# Fitting a two-helix binder to a hemerythrin-like protein

How does a small protein grip a surface where hydrocarbon and charge lie side by side? Nonpolar groups gain from being covered, whereas charged groups resist losing their water unless offered a partner. The target, a hemerythrin-like domain-containing protein from Elstera, presents both: a helical patch of alanine, isoleucine and leucine bordered by basic and acidic side chains.

Target sequence: MSNPAATARFRVQHGEIEMLLQAVERQLRVPGWATAPQALRESFTQLSAKLRIHLALEDDALYPRLATHADGNLRALAQQYQQEMSGIRQTYEAFLAEWLHSNRFSQEASAFTAAATDLFKTLRARFHREDTRLYPMADAAA

Starting minibinder, 65 residues: NEEDEREERLEEILEALGKIETRVGIARLESEEEEDEEEVERLDEIIEFIEEAIERALRVAVALQ

At the start, the binder's Leu14, Leu58 and Val62 cover the patch formed by the target's Ala49, Ile53 and Ala56. Nearby, the binder's Glu7 and Glu11 form salt bridges with the target's Arg9 and Lys50, respectively.

All structures and binding outcomes here are computed by a model that predicts the complex, and none is measured. Each mutant is built from, and compared with, the working design, meaning the best so far.

## Ile54Leu + Leu58Ile

Does Ile54Leu + Leu58Ile enhance binding to the target?

Prediction: No, it reduces modelled binding. On the binder's second helix, Ile54 rests against the target's Arg52, which leucine only grazes. Binder Leu58 spans the target's Arg52, Ile53 and Ala56, while isoleucine keeps only Arg52. These side chains are isomers, so branching probably matters, although neither change is tested alone. Both are dropped.

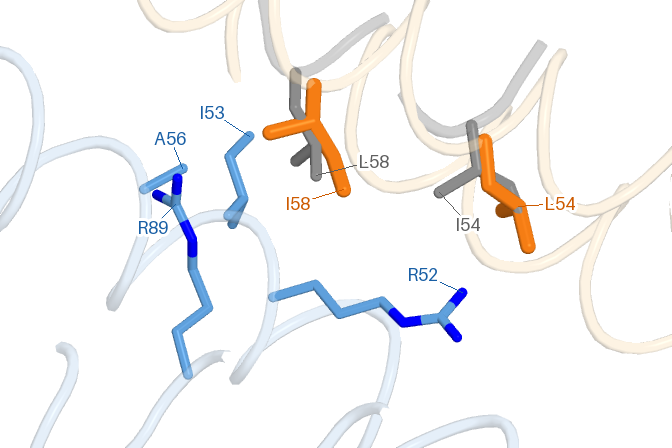
Ile54Leu + Leu58Ile, with old side chains in gray, new ones in orange and the target's Arg52, Ile53, Ala56 and Arg89 in blue. In every panel, a dashed line is a polar contact in that particular model; the description keeps to bonds found in a majority of the models.

## Leu14Ile

How would you characterise the effect of Leu14Ile on binding?

Prediction: Very unfavourable, as computed binding suffers greatly. Leu14, on the binder's first helix, lies against the target's Ala49 and Ile53. Isoleucine branches closer to the backbone and may fit poorly, but the mutant cannot be placed reliably on the target, so its contacts are unknown. Leucine stays.

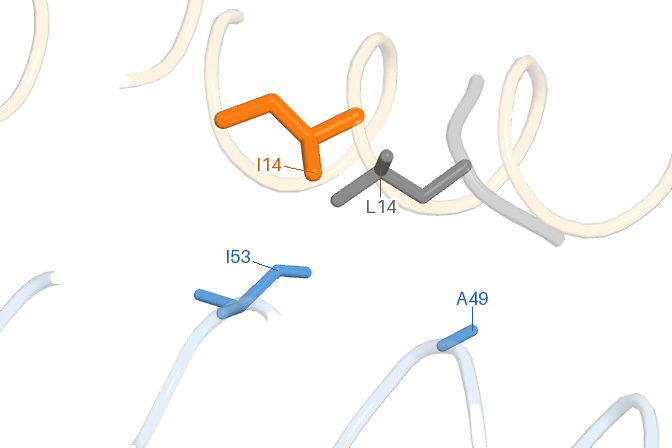
Leu14Ile beside the target's Ala49 and Ile53.

## Thr22Asp

Does Thr22Asp weaken or strengthen the association with the target?

Prediction: It strengthens the modelled association. The first-helix threonine already touches the target's Arg41. Aspartate preserves that contact and adds a salt bridge, so pairing a carboxylate with the positive arginine plausibly explains the gain. Thr22Asp enters the working design.

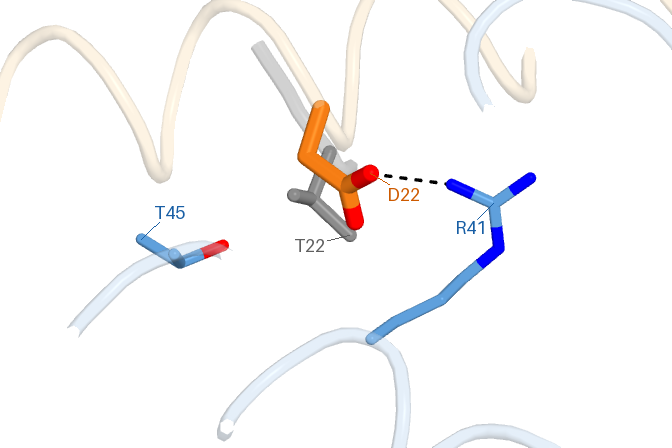
Thr22Asp with the target's Arg41 and Thr45.

## Val62Phe

If Val62Phe went into the binder, would the complex be more or less stable?

Prediction: Less stable in the model. Near the end of the second helix, valine meets the target's Ala56, Leu57 and Asp60. Phenylalanine also reaches the target's Ala61, but the binder moves, perhaps to accommodate the ring. Its Glu11 trades target Lys50 for Arg9 and Gln13, and its Asp22 loses the bridge to target Arg41. Valine stays.

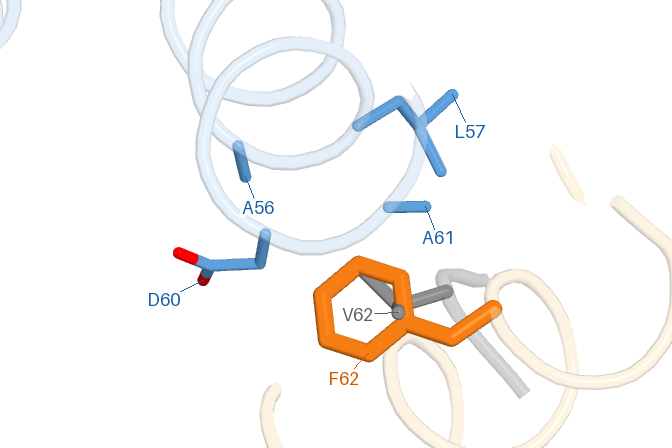
Val62Phe among the target's Ala56, Leu57, Asp60 and Ala61.

## Ala61Ser

Does Ala61Ser in the binder enhance binding?

Prediction: No, predicted binding falls sharply. This second-helix alanine brushes the target's Ile53 and Leu57, while serine brushes only Leu57. New polar contacts form elsewhere, but the binder's Ile54 and Leu58 leave target Arg52, and the bridge to target Arg41 breaks. A hydroxyl may be costly in these nonpolar surroundings, though such light local contacts hardly explain so large a loss. Alanine stays.

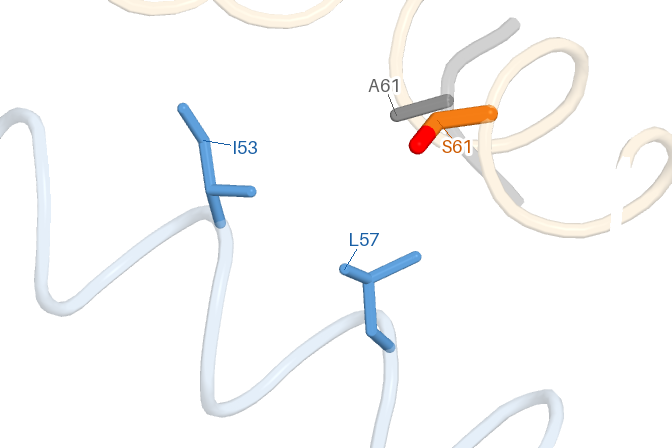
The binder's Ala61Ser near the target's Ile53 and Leu57.

## Glu15Asp + Ile26Val

What is the effect of Glu15Asp + Ile26Val on binding?

Prediction: Neutral, with computed binding essentially unaltered. Both first-helix side chains shorten. Binder Glu15 lies against target Gln46, whereas aspartate only skims Thr45, Gln46 and Ala49. Valine likewise loosens the isoleucine's contact with target Arg41. Neither original contact seems critical, and the pair is not kept.

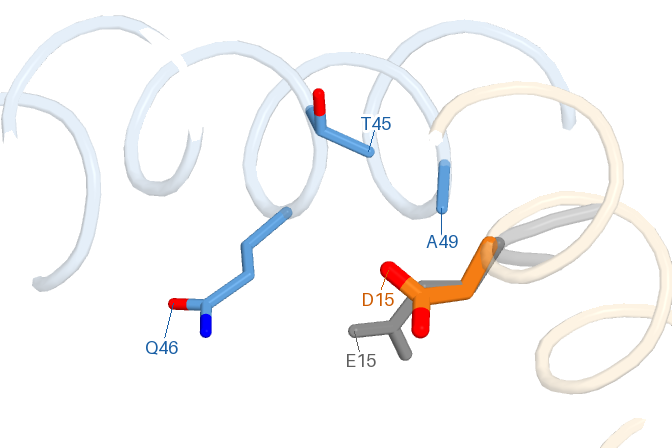
Glu15Asp opposite the target's Thr45, Gln46 and Ala49.

## Glu11Arg + Gln65Pro

Does Glu11Arg + Gln65Pro weaken or strengthen the association?

Prediction: It is expected to weaken it. In the first helix, arginine replaces a salt bridge to the target's Lys50 with a close approach of positive charges, although it touches target Ile53. At the binder's tail, proline gives up glutamine's hydrogen bond to target Arg9 and its contact with Leu57. Either change could be responsible, and both are discarded.

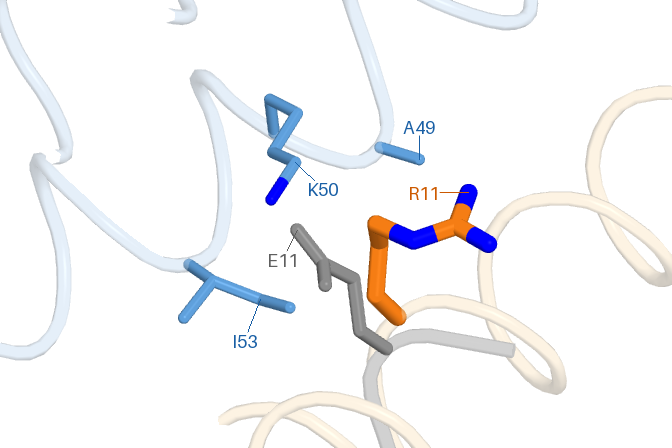
Glu11Arg with the target's Ala49, Lys50 and Ile53.

## Glu35Gly

With Glu35Gly in the binder, would the complex be more or less stable?

Prediction: About equally stable, as modelled. The residue sits in the loop between the binder's helices and makes no lasting target contact in either form. Binder Val62 loses touch with target Leu57, apparently at little cost. The working design stands.

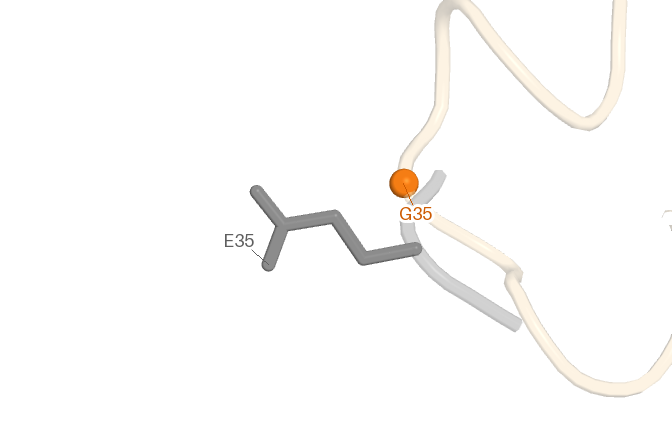
Glu35Gly, with no target residue close enough to draw.

## Ile26Ala

Does Ile26Ala enhance binding?

Prediction: No, computed binding is about the same. Alanine gives up the isoleucine's contact with target Arg41, suggesting that this contact contributes little. Meanwhile, binder Asp22 gains a hydrogen bond to target Thr45, and binder Glu21 loses a salt bridge to target Arg52. Isoleucine is retained.

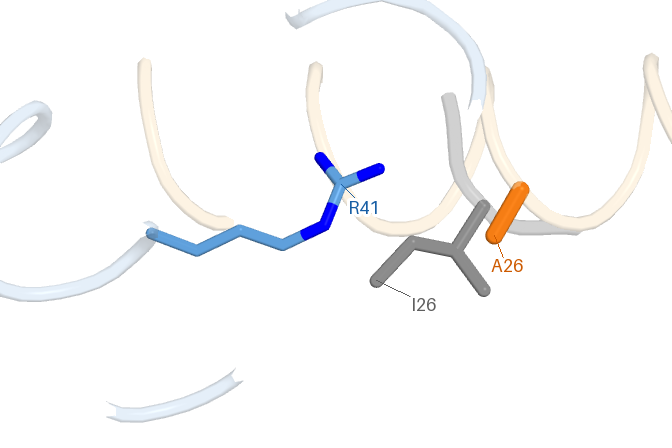
Ile26Ala and the target's Arg41.

## Asp22Tyr + Ile26Val

How does Asp22Tyr + Ile26Val affect binding?

Prediction: Unfavourably, for modelled binding suffers. Tyrosine touches the target's Arg41 and hydrogen-bonds to it, but cannot reproduce aspartate's salt bridge. Valine loses the isoleucine's contact with the same arginine. The earlier tolerance at binder position 26 points toward the lost charge, although Asp22Tyr is not tested alone. Neither change is kept.

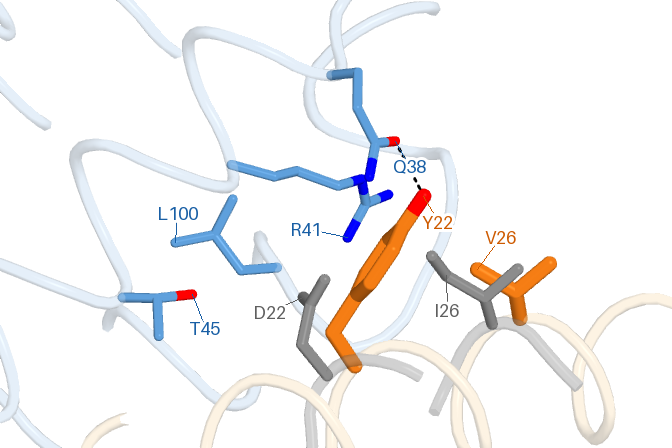
Asp22Tyr + Ile26Val with the target's Gln38, Arg41, Thr45 and Leu100.

## Leu14Lys

Does Leu14Lys weaken or strengthen the association?

Prediction: It greatly weakens the predicted association. Leucine covers the target's Ile53, and lysine would probably have to shed water from its charge to take that place. No trustworthy arrangement of the complex emerges, so there are no new contacts to confirm this. Leucine stays.

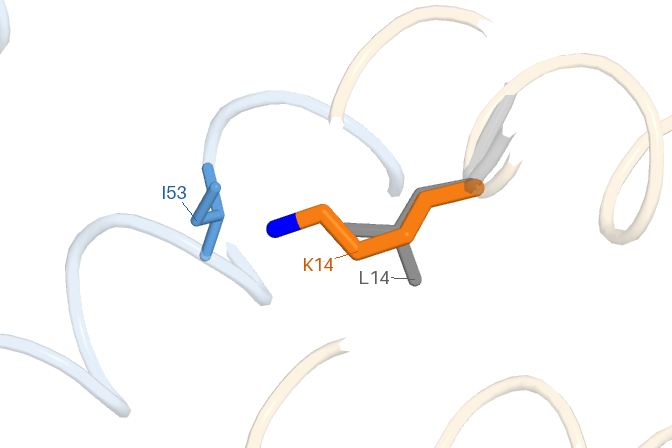
Leu14Lys overlaid on the working design's pose, beside the target's Ile53.

## Glu21Val

If Glu21Val went into the binder, would the complex be more or less stable?

Prediction: Its computed stability is about equal. The first-helix glutamate bridges to target Arg52 and touches His101, while valine holds neither. The binder resettles, losing its bridge to target Arg41. Its Glu11 switches to target Arg9, and its Glu15 takes over target Lys50. These new pairs may offset the losses. The change is not adopted.

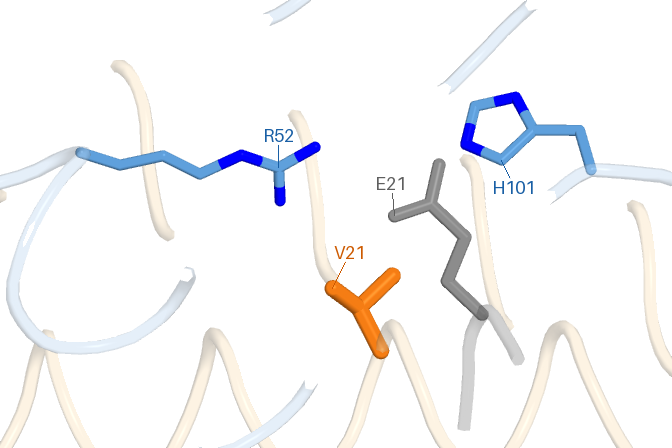
Glu21Val with the target's Arg52 and His101.

## Gly25Ser

Does Gly25Ser enhance binding?

Prediction: Yes, it enhances modelled binding. Glycine at this first-helix position has no persistent target contact, whereas serine reaches the target's His101. The added contact may explain the gain, and replacing flexible glycine could also steady the helix. Gly25Ser joins Thr22Asp in the working design.

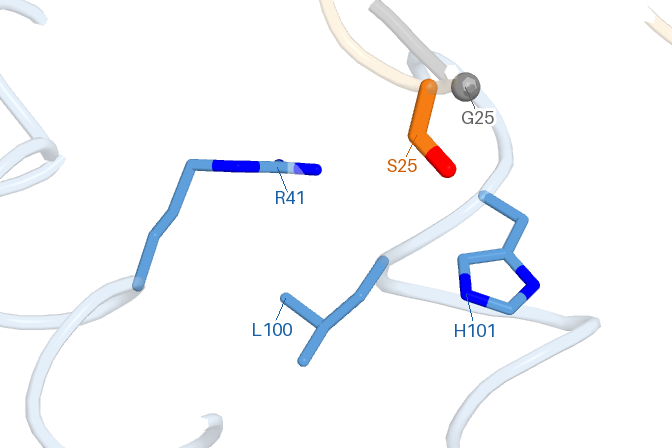
Gly25Ser near the target's Arg41, Leu100 and His101.

## Val62Asn

How would you characterise the effect of Val62Asn on binding?

Prediction: Strongly unfavourable, with a large drop in predicted binding. Asparagine abandons valine's contacts with the target's Ala56, Leu57 and Asp60 and meets target Ala61 instead. The binder changes position, and its Glu11 leaves target Lys50 and Ile53 for Gln13. Taken with the phenylalanine mutant, this suggests a need for a side chain both compact and nonpolar. Valine stays.

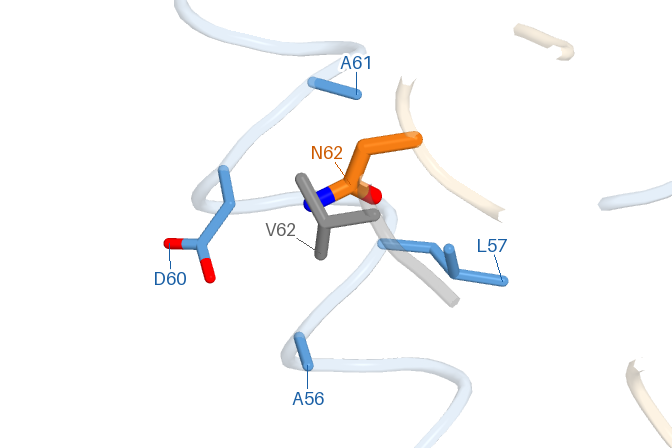
Val62Asn among the target's Ala56, Leu57, Asp60 and Ala61.

## Glu15Val + Lys19Arg

Does Glu15Val + Lys19Arg weaken or strengthen the association?

Prediction: It strengthens the computed association. Binder Glu15 now only grazes the target, while valine settles against its Gln46 and Ala49. One helical turn along, arginine exchanges lysine's contact with target Thr45 for a salt bridge to target Glu42. Closer packing and charge pairing may both help, but their shares cannot be separated. Both changes are carried forward.

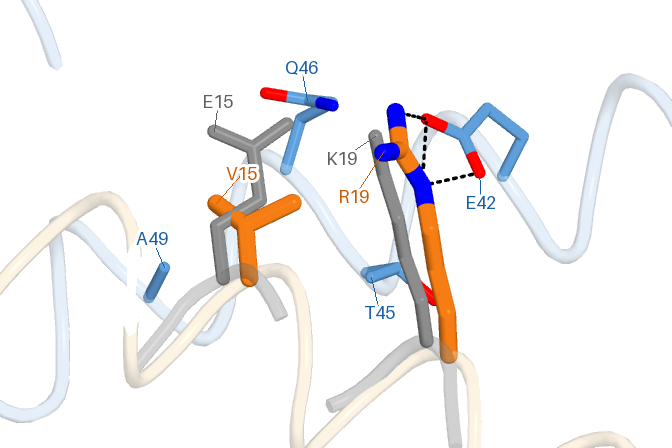
Glu15Val + Lys19Arg with the target's Glu42, Thr45, Gln46 and Ala49.

## Glu7Leu + Leu14Met

With Glu7Leu + Leu14Met in the binder, would the complex be more or less stable?

Prediction: It is expected to be more stable. Early in the first helix, Leu7 gives up glutamate's salt bridge to target Arg9 and hydrogen bond to Gln13, but lies against the target's Arg9, Ile53 and Leu57. Binder Asp4 takes over the salt bridge. Binder Met14, flexible and unbranched, retains target Ala49 and Ile53 and adds Arg52. The pair seems to cover more nonpolar surface while leaving target Arg9 partnered. Neither change is tested alone, and both are kept.

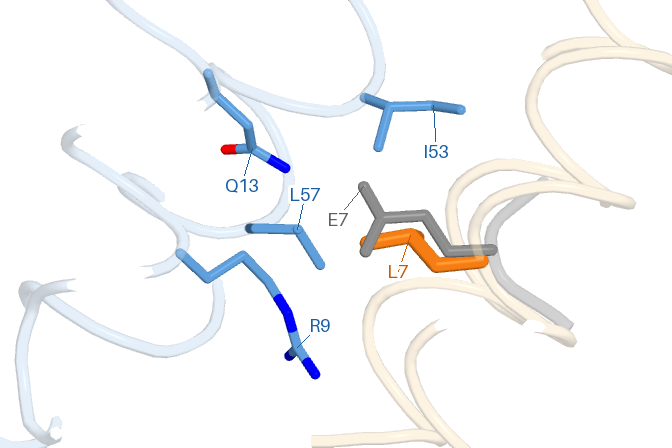
Glu7Leu with the target's Arg9, Gln13, Ile53 and Leu57.

## Glu21His + Ile47Val

Does Glu21His + Ile47Val enhance binding?

Prediction: No, modelled binding hardly moves. Histidine touches the target's His101 just as glutamate does, and position 47 in the binder's second helix engages the target in neither form. Binder Asp22 gains a hydrogen bond to target Thr45 without evident benefit. The pair is set aside.

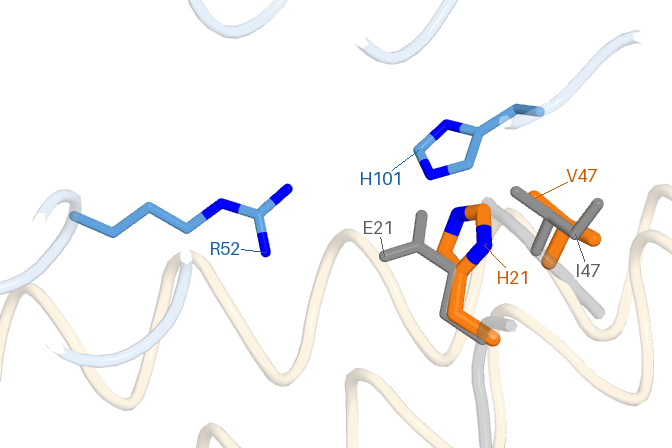
Glu21His + Ile47Val with the target's Arg52 and His101.

## Glu55Arg

What is the effect of Glu55Arg on binding?

Prediction: Neutral, with predicted binding much as before. Neither side chain at this second-helix position keeps contact with the target, which probably explains why even a charge reversal is tolerated. Glutamate remains.

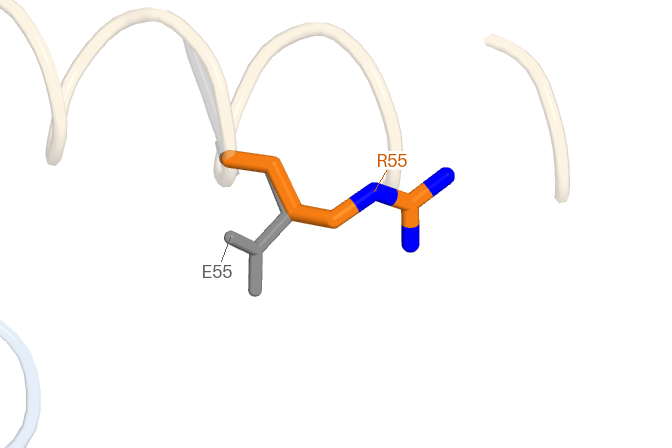
Glu55Arg, with no target residue near enough to show.

## Leu43Ala

Does Leu43Ala weaken or strengthen the association?

Prediction: It does neither in the model. Early in the binder's second helix, leucine has no sustained contact with the target, and neither does alanine, so trimming it seems to cost the interface nothing. The working design is unchanged.

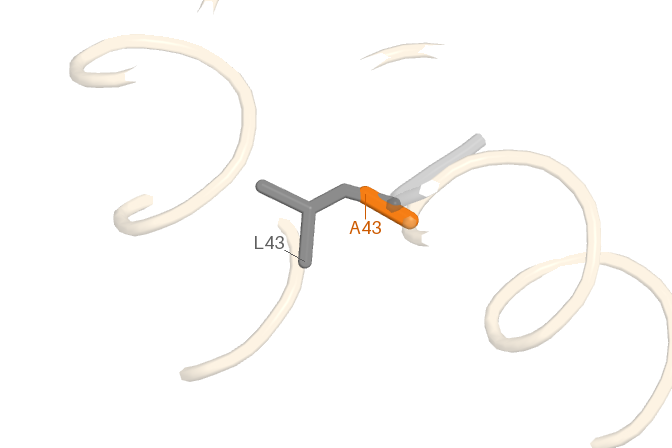
Leu43Ala, with no target residue within drawing range.

## The resulting design and its chemistry

The best design overall carries Glu7Leu + Leu14Met + Glu15Val + Lys19Arg + Thr22Asp + Gly25Ser. It is predicted to bind far better than the starting design, and its interface is modelled with confidence.

Final sequence: NEEDERLERLEEIMVALGRIEDRVSIARLESEEEEDEEEVERLDEIIEFIEEAIERALRVAVALQ

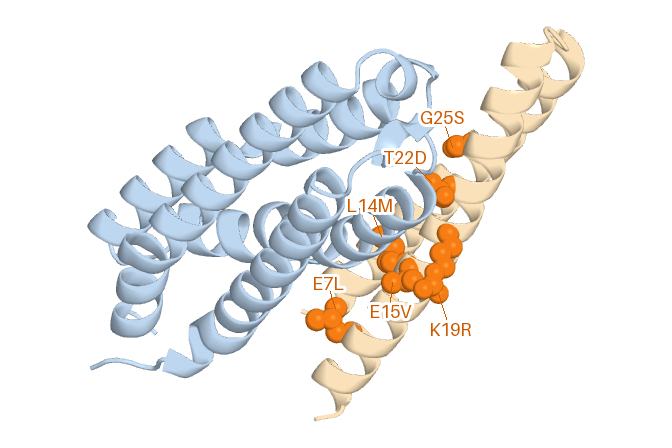
The whole final complex, with the target pale blue, the binder pale orange and side chains that differ from the start as orange spheres.

The predictions favor a binder that covers the target's Ala49, Ile53, Ala56 and Leu57 with well-fitted nonpolar side chains. The binder's Leu7, Met14, Val15, Leu58 and Val62 do this, with its Ile54 alongside on target Arg52. Shape appears to matter as well as polarity: binder position 14 accepts leucine or methionine, position 62 prefers valine, and position 61 prefers alanine to serine.

Around that patch, the predictions favor complementary charges. The binder's Asp22 pairs with target Arg41, its Glu11 with target Lys50, its Arg19 with target Glu42, and its Glu3 and Asp4 with target Arg9. Of these, only Asp22 has its benefit shown by a single change. Serine is also favored over glycine at binder position 25, although its contact with target His101 does not persist in the final model.

Binder positions 21, 26, 35, 43, 47 and 55 appear tolerant. The choices to avoid, by these predictions, are isoleucine or lysine at 14, serine at 61, and a bulky ring or polar amide at 62. With less certainty, because the changes come in pairs, the predictions also disfavor swapping the isomers at 54 and 58, removing the charge at 22, and combining a positive charge at 11 with proline at 65.